Reading a minibinder interface on a bacterial CULT domain

A site lined with tryptophans, phenylalanines and histidines poses an awkward chemical problem: a binder has to cover greasy rings without leaving the polar groups among them short of partners. The target here is a bacterial CULT domain-containing protein, and the binder is a 65-residue minibinder. Every structure and binding effect described below is computed, not measured.

Target sequence: MIPRFAECGFSPLRPLIFREMDGDFRGGGSTRLTSDEEIDTGNGNNWFYCRFCRARITSFSRMIEVNGSHCHVFANPHGKVFEIGCFSAAPGCVHHGTPTRECTWFTGCSWRFSLCAVCSAHLGWHYQSDLAGSFWGLVLANLVNS

Starting binder: MSIKEIAEEAVEPLKEYLDDGKSYSYRIEDDEGMSARITLYNDEEEVEFEVFLGPGPPHIFREKR

Folding the sequences together gives this model.
């Protein structure tokens, strides 16, 4: 018996609206500031790292909003809950598998697995829309900021 | 359900995928997160699979080596 898949709610295609986060975080640690001088937070830490091997995965400057939010909380048919941050790029990831629309959490997007390029840990998914481009949905619990 | 419990549900289908009529033991190793490794083995061979969680059913990939 193969693992059971549940009938997922498949919505009609809708364009996704991708929006980069403006002005950076003020309360979230290191931020990109437009001012050039001494606005270094002192730690220089603008990266998210793989929890498992500490490779650089993505950065604060790559955080975006998808459907009006950076952070999304989803569950799969087995009741596993994922807190996902959306990023415009994830240079520390490699793709795994082929794209599919099956049970997609982001209407109109196909997805495939994204793994840490160094240790192959499963970090999230890459989403591709025919209309709005692509983004990475990374499980925030698998990223560390220091 | 934990990733380990989800992987255990895949064991019998995977045994049937390999060879009808052979008997396999199994072990499961997980990363405390979103993936697991299933090893099916007997006295003659050992076959490994990776299980990844996603929005729908888990996806299972056979290890190339």
């Amino acid at each position: 018996m193969i693992p059971r898949f549940a009938e997922c709610g498949f919505s009609p295609l809708r364009p996704l609206i991708f929006r980069e986060m403006d002005g950076d975080f003020r309360g979230g640690g290191s931020t990109r500031l437009t001012s050039d001088e001494e606005i270094d937070t002192g730690n220089g830490n603008n990266w998210f790292y793989c929890r498992f091997c500490r490779a650089r995965i993505t950065s604060f400057s790559r955080m975006i909003e998808v459907n009006g939010s950076h952070c999304h909380v989803f569950a799969n048919p087995h009741g596993k809950v994922f807190e996902i941050g959306c990023f415009s790029a994830a240079p520390g990831c490699v793709h795994h598998g082929t794209p599919t629309r099956e049970c997609t959490w982001f209407t109109g997007c196909s997805w495939r697995f994204s793994l840490c390029a160094v240790c192959s840990a499963h970090l999230g998914w890459h989403y591709q829309s025919d209309l709005a481009g692509s983004f990475w949905g990374l499980v925030l619990a698998n990223l560390v900021n220091s | 359900m934990s990733i380990k419990e989800i992987a255990e549900e895949a064991v019998e289908p995977l045994k049937e995928y390999l060879d009808d009529g052979k008997s396999y033991s199994y072990r499961i190793e997980d990363d405390e997160g979103m993936s697991a490794r299933i090893t099916l083995y007997n006295d003659e061979e050992e076959v490994e699979f990776e299980v990844f969680l996603g929005p729908g059913p888990p996806h299972i990939f056979r290890e190339k080596r």

Mutations always refer to the binder. Each mutant is compared with the parent sequence, meaning the best design up to that point.

The first mutation is F52I. Binder F52 sits on the third strand, against target H96, F113, L115 and H122. The mutant is predicted to bind much more weakly and is dropped. Isoleucine reaches only target F113 and H122, while binder M34 loses both its backbone hydrogen bond to H122 and its contact with target L123. A side chain that branches right beside the backbone may fit poorly here and disturb the neighbouring loop.

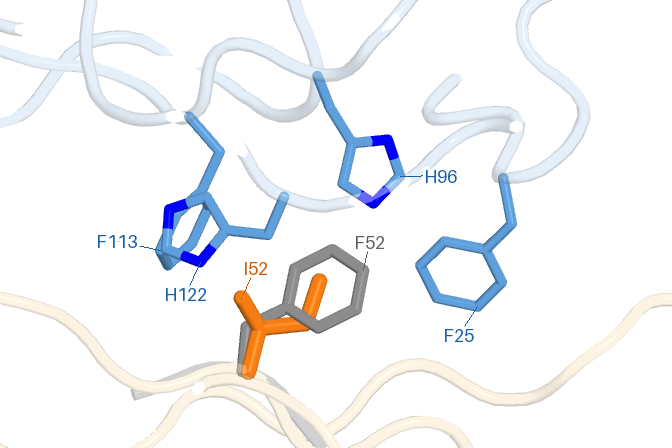
F52I with the old binder laid onto the new pose, the old side chain gray, the new one orange, and target H96, F113 and H122 blue. Each close-up shows one of several predicted models, with close polar atoms joined by dashes; a bond that most other predictions lack is treated as absent in the text.

Next, F52T is paired with L53W. Binder F52 has the contacts just described, and L53, in the following loop, lies against target K80 and F82. Predicted affinity decreases sharply, so neither is kept. No reliable bound structure emerges. Threonine is small and polar for this patch and tryptophan may be too bulky, but their effects cannot be separated.

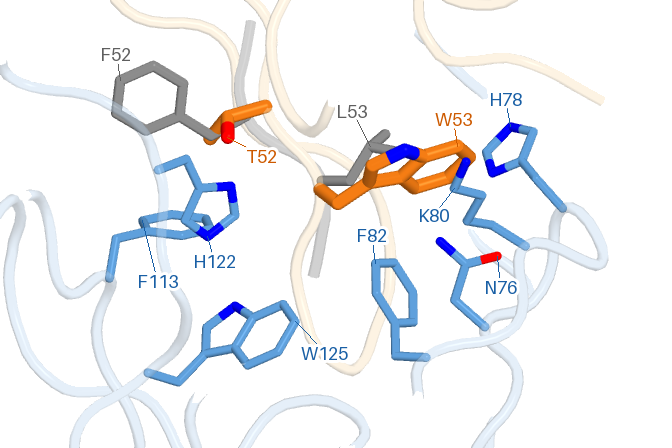
F52T and L53W overlaid on the parent's pose, near target K80, F82, F113 and H122.

F52V comes with F61S. Binder F61, on the fourth strand, touches target H96, G97 and F113, sharing part of the surface that F52 covers. The pair is predicted to be strongly deleterious and is discarded. The binder's placement becomes uncertain, plausibly because two large rings are removed from one hydrophobic patch.

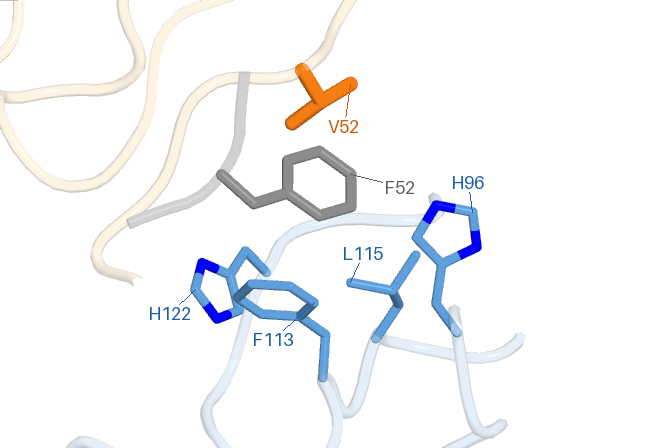
F52V overlaid on the parent's pose, with target H96, F113, L115 and H122.

F61L changes only the ring that rests on target H96, G97 and F113. This mutant is predicted to bind far more weakly, and F61 stays. Without a trustworthy complex the reason is an inference, but hydrophobicity alone seems insufficient: the position may need a broad, flat aromatic face.

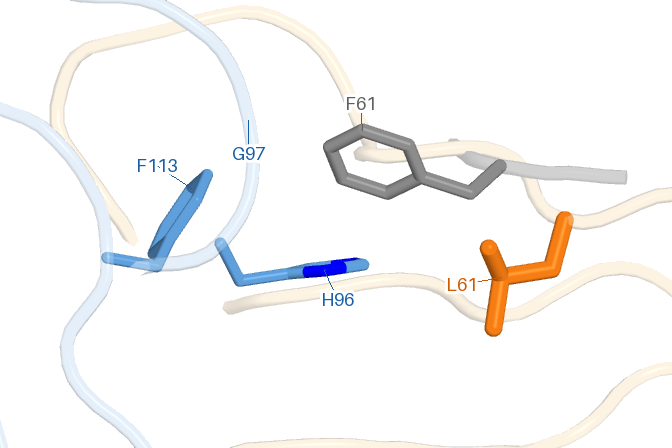
F61L overlaid on the parent's pose, beside target H96, G97 and F113.

G54A adds a methyl group to a loop residue whose backbone hydrogen bonds to target N76. The result is a large decrease in predicted affinity, so the glycine is retained. The mutant has no well-defined binding mode. Glycine permits backbone angles and close approaches that alanine does not, and this loop may depend on either.

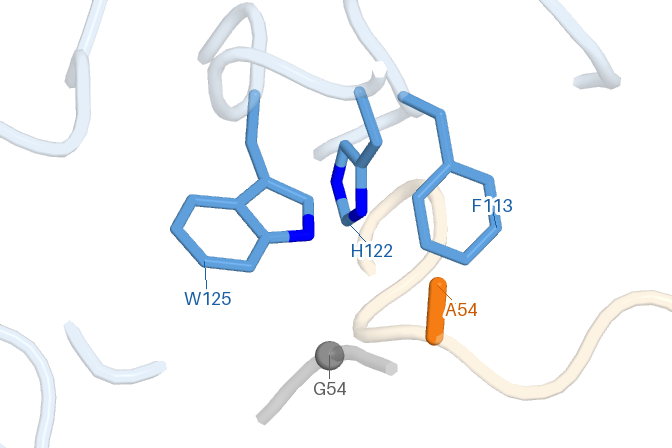
G54A overlaid on the parent's pose, with target F113, H122 and W125.

F52L again replaces the ring lying against target H96, F113, L115 and H122. It is predicted to bind more tightly and becomes the parent sequence. Leucine touches only target F113 and H122; binder M34 also loses target L123, and binder L53 loses target F82. Those losses do not explain a gain. The comparison with isoleucine is more useful: both reach the same target residues, but leucine preserves the M34 hydrogen bond to H122. Like phenylalanine, it branches farther from the backbone, which may be the shape this position needs.

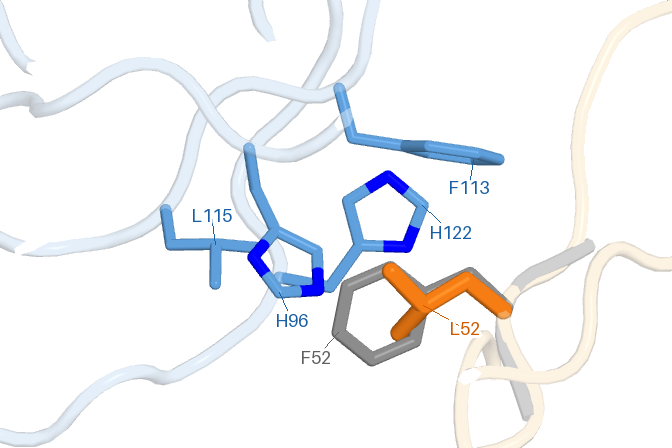
F52L with the old binder laid onto the new pose, among target H96, F113, L115 and H122.

G33L and E50M are then made together. Binder G33, in a loop, only grazes target K80, and E50, on the third strand, starts out with marginal contact to target H96 and S120. The combination is predicted to be deleterious and is set aside. The binder shifts, with L33 brushing target K80, V139 and N142 and M50 finding no consistent partner. Binder M34 regains target L123 and binder H59 gains a hydrogen bond to target H96, but binder L53, H59 and F61 lose target K80, W111 and G97, respectively. The move may cost more packing than it creates.

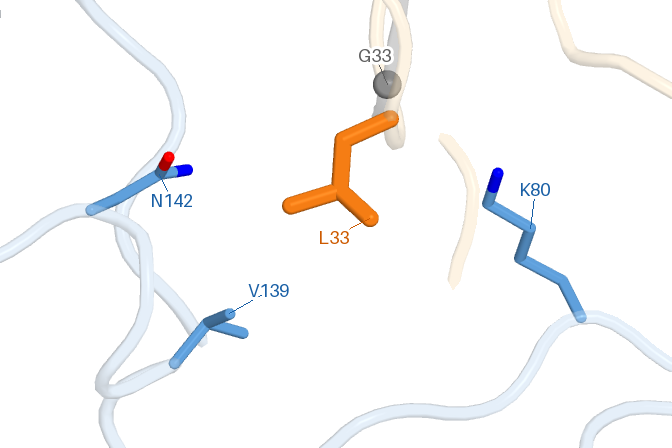
G33L beside target K80, V139 and N142.

The following mutant combines I6H and P55L. Binder I6, in the first helix, touches target H78, while the loop residue P55 nestles among target C103, W105, W111 and W125. Predicted affinity falls steeply, and the parent sequence is unchanged. No dependable complex is obtained. Proline's compact ring suits a tryptophan-lined pocket, so its loss is a reasonable suspect, although the more polar histidine at position 6 could also be responsible.

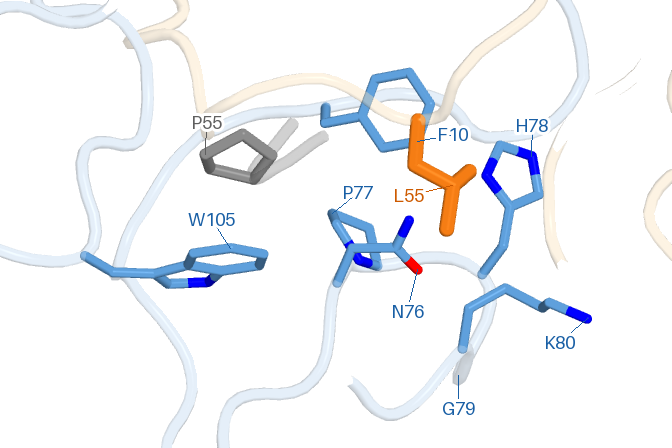
P55L overlaid on the parent's pose, near target N76, P77, H78 and W105.

Y17F, L52F and K64Q make up the next mutant. Binder Y17, in the helix, contacts target F18; L52 contacts target F113 and H122; and K64, near the C terminus, contacts target M21. Together they are predicted to be highly deleterious, and none is adopted. The docking is too uncertain to interpret. Restoring F52 undoes an earlier predicted gain, but the starting design docks with that ring, so the other mutations probably contribute.

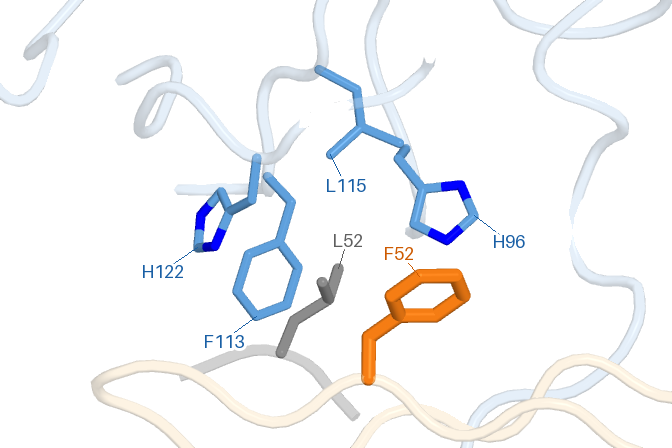
L52F overlaid on the parent's pose, with target H96, F113, L115 and H122.

G33E, H59E and F61S are tested as a group. Binder G33 skims target K80, H59 on the fourth strand lies against target I17, W111 and F113, and F61 covers target H96, G97 and F113. This mutant is predicted to bind much more weakly and goes no further. It has no credible bound arrangement. Losing F61 may be enough, given F61L, and a glutamate at 59 could also be repelled by target E102.

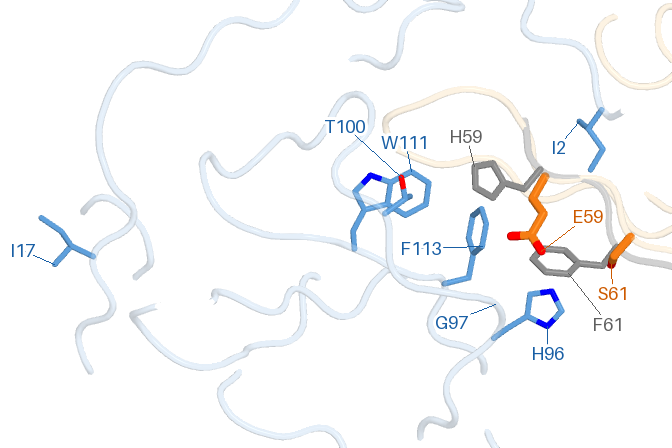
H59E and F61S near target I17, H96, W111 and F113.

H59R alone replaces the histidine touching target I17, W111 and F113. Predicted affinity decreases, so the parent sequence keeps its histidine. Arginine nonetheless forms a salt bridge with target E102 and lies along target L16, F18, W111 and F113. These attractive contacts do not account for the result; desolvating and ordering a long charged side chain may outweigh them in this setting.

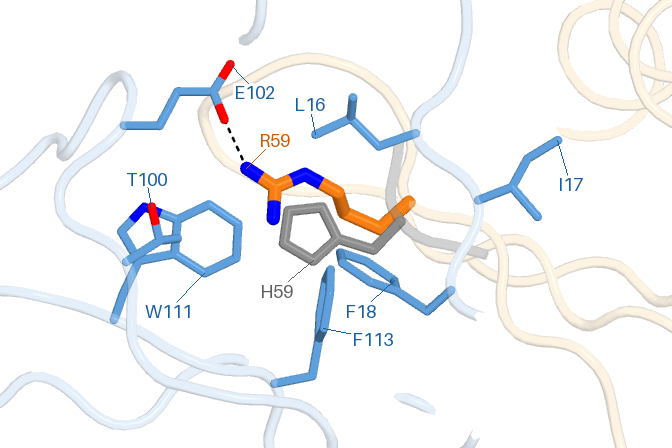
H59R with target L16, F18, E102, W111 and F113.

L14F and Y17I both alter the helix, where binder L14 has no persistent target contact and Y17 touches target F18. A large drop in affinity is predicted, and both are rejected. Neither new side chain engages the target consistently, and the binder shifts, although its L53 recovers target F82. The lost aromatic contact or altered packing within the binder could be the cause.

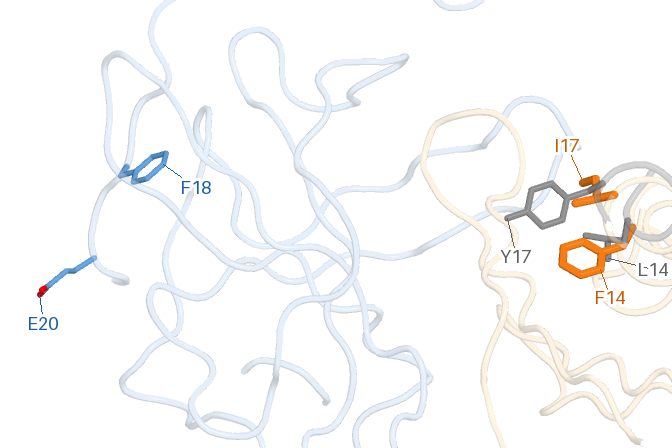
L14F and Y17I near target F18 and E20.

Another mutant carries L52F, P57G and R62K. Binder L52 touches target F113 and H122, the loop residue P57 touches target F10 and E102, and R62 on the fourth strand has no regular partner. The set is predicted to be strongly deleterious and is not carried forward. Binder F52 recovers its original contacts and L53 regains target F82, but G57 only brushes target N76, P77 and H78, and K62 just reaches target M21. Binder G54 loses its hydrogen bond to target N76, and P55 loses target W125. Glycine may loosen the loop, though it is never tested alone.

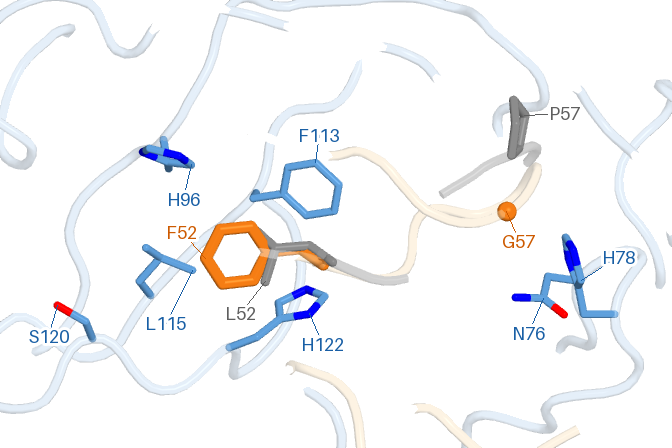
L52F and P57G with target N76, H78, H96, F113 and H122.

G33L is now made by itself, replacing the glycine that grazes target K80. It is predicted to bind far more weakly and is not kept. The binder shifts, and leucine makes only glancing contacts with target R51, K80, F82, A141 and N142. In this parent sequence, the extra bulk seems to displace the binder without finding a pocket.

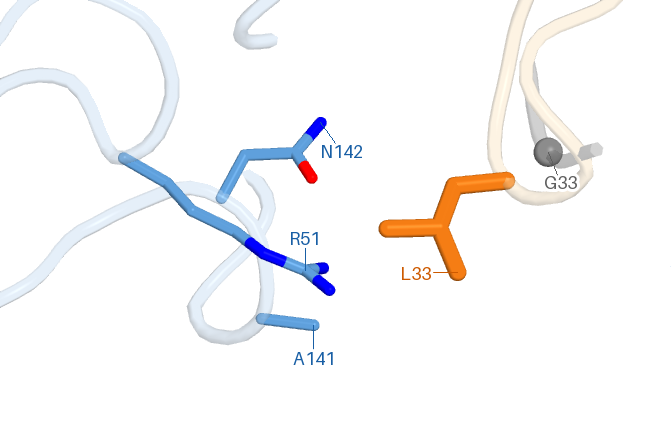
G33L beside target R51, A141 and N142.

P58A is combined with H59R. Binder P58, at the end of the loop, touches target F10 and H78, and H59 touches target I17, W111 and F113. Predicted affinity increases, making this the parent sequence. A58 stays against target H78 and adds a backbone hydrogen bond to it. R59 forms the salt bridge with target E102 and contacts target R19, W111 and F113, despite sharing R19's charge, while binder L53 regains target F82. Since H59R alone is predicted to be deleterious in the same parent, P58A makes the difference when arginine is present. Replacing proline frees a backbone NH and relaxes the loop, which may allow the new bond.

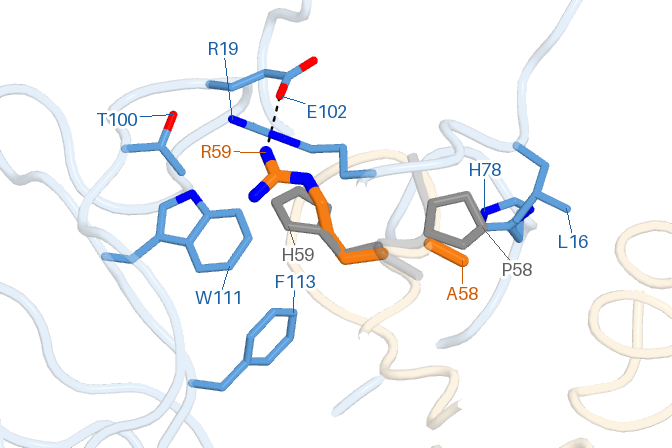
P58A and H59R with target R19, H78, E102, W111 and F113.

G33L and E50M are next joined by E63V. Binder G33 still skims target K80, while E50 and E63, on the third and fourth strands, have no lasting target contacts. The mutant is predicted to bind more tightly, and all three mutations are kept. L33 makes a backbone hydrogen bond to target K80, whereas M50 and V63 remain without steady partners. Binder D31 gains contact with the target's own F52, and binder M34 trades target W125 for L123. Binder R59 loses target W111, and binder F61 loses target G97. The contrast with the earlier G33L and E50M pair could reflect E63V, the changes at 58 and 59, or both, so no single mutation earns the credit.

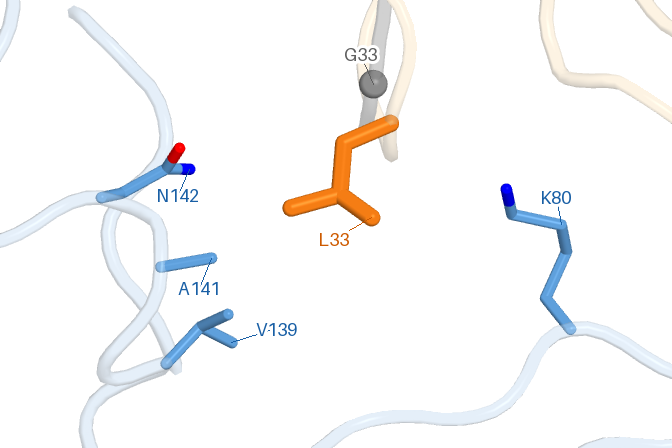
G33L with target K80, V139, A141 and N142.

That mutant is the best overall, carrying G33L, E50M, F52L, P58A, H59R and E63V. It has a confidently modelled interface and is predicted to bind much more tightly than the starting design.

Final binder: MSIKEIAEEAVEPLKEYLDDGKSYSYRIEDDELMSARITLYNDEEEVEFMVLLGPGPARIFRVKR

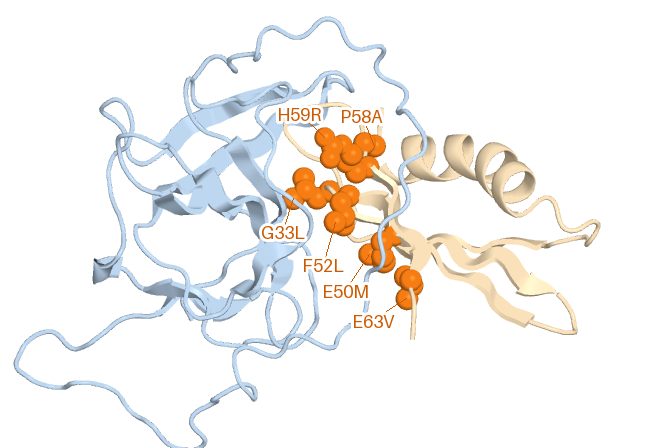
The final complex, with the target pale blue, the binder pale orange and the side chains that differ from the start shown as orange spheres.

For this target, the predictions favor hydrophobic packing supported by backbone hydrogen bonds. On the binder's strands, they favor leucine at 52 against target F113 and H122, and phenylalanine at 61 against target H96 and F113. In the loops, the best model keeps M34 against target F82, H122, L123 and V139, L53 against target K80 and F82, G54 bonded to target N76, and P55 among the target's tryptophans. Alanine at 58 and arginine at 59 are favored as a pair, reaching target H78 and E102, while leucine at 33 is favored only alongside the other final mutations. The predictions argue against beta-branched residues at 52, smaller side chains at 61 and even a methyl group at 54, and, less conclusively, against replacing the prolines at 55 and 57 or the tyrosine at 17.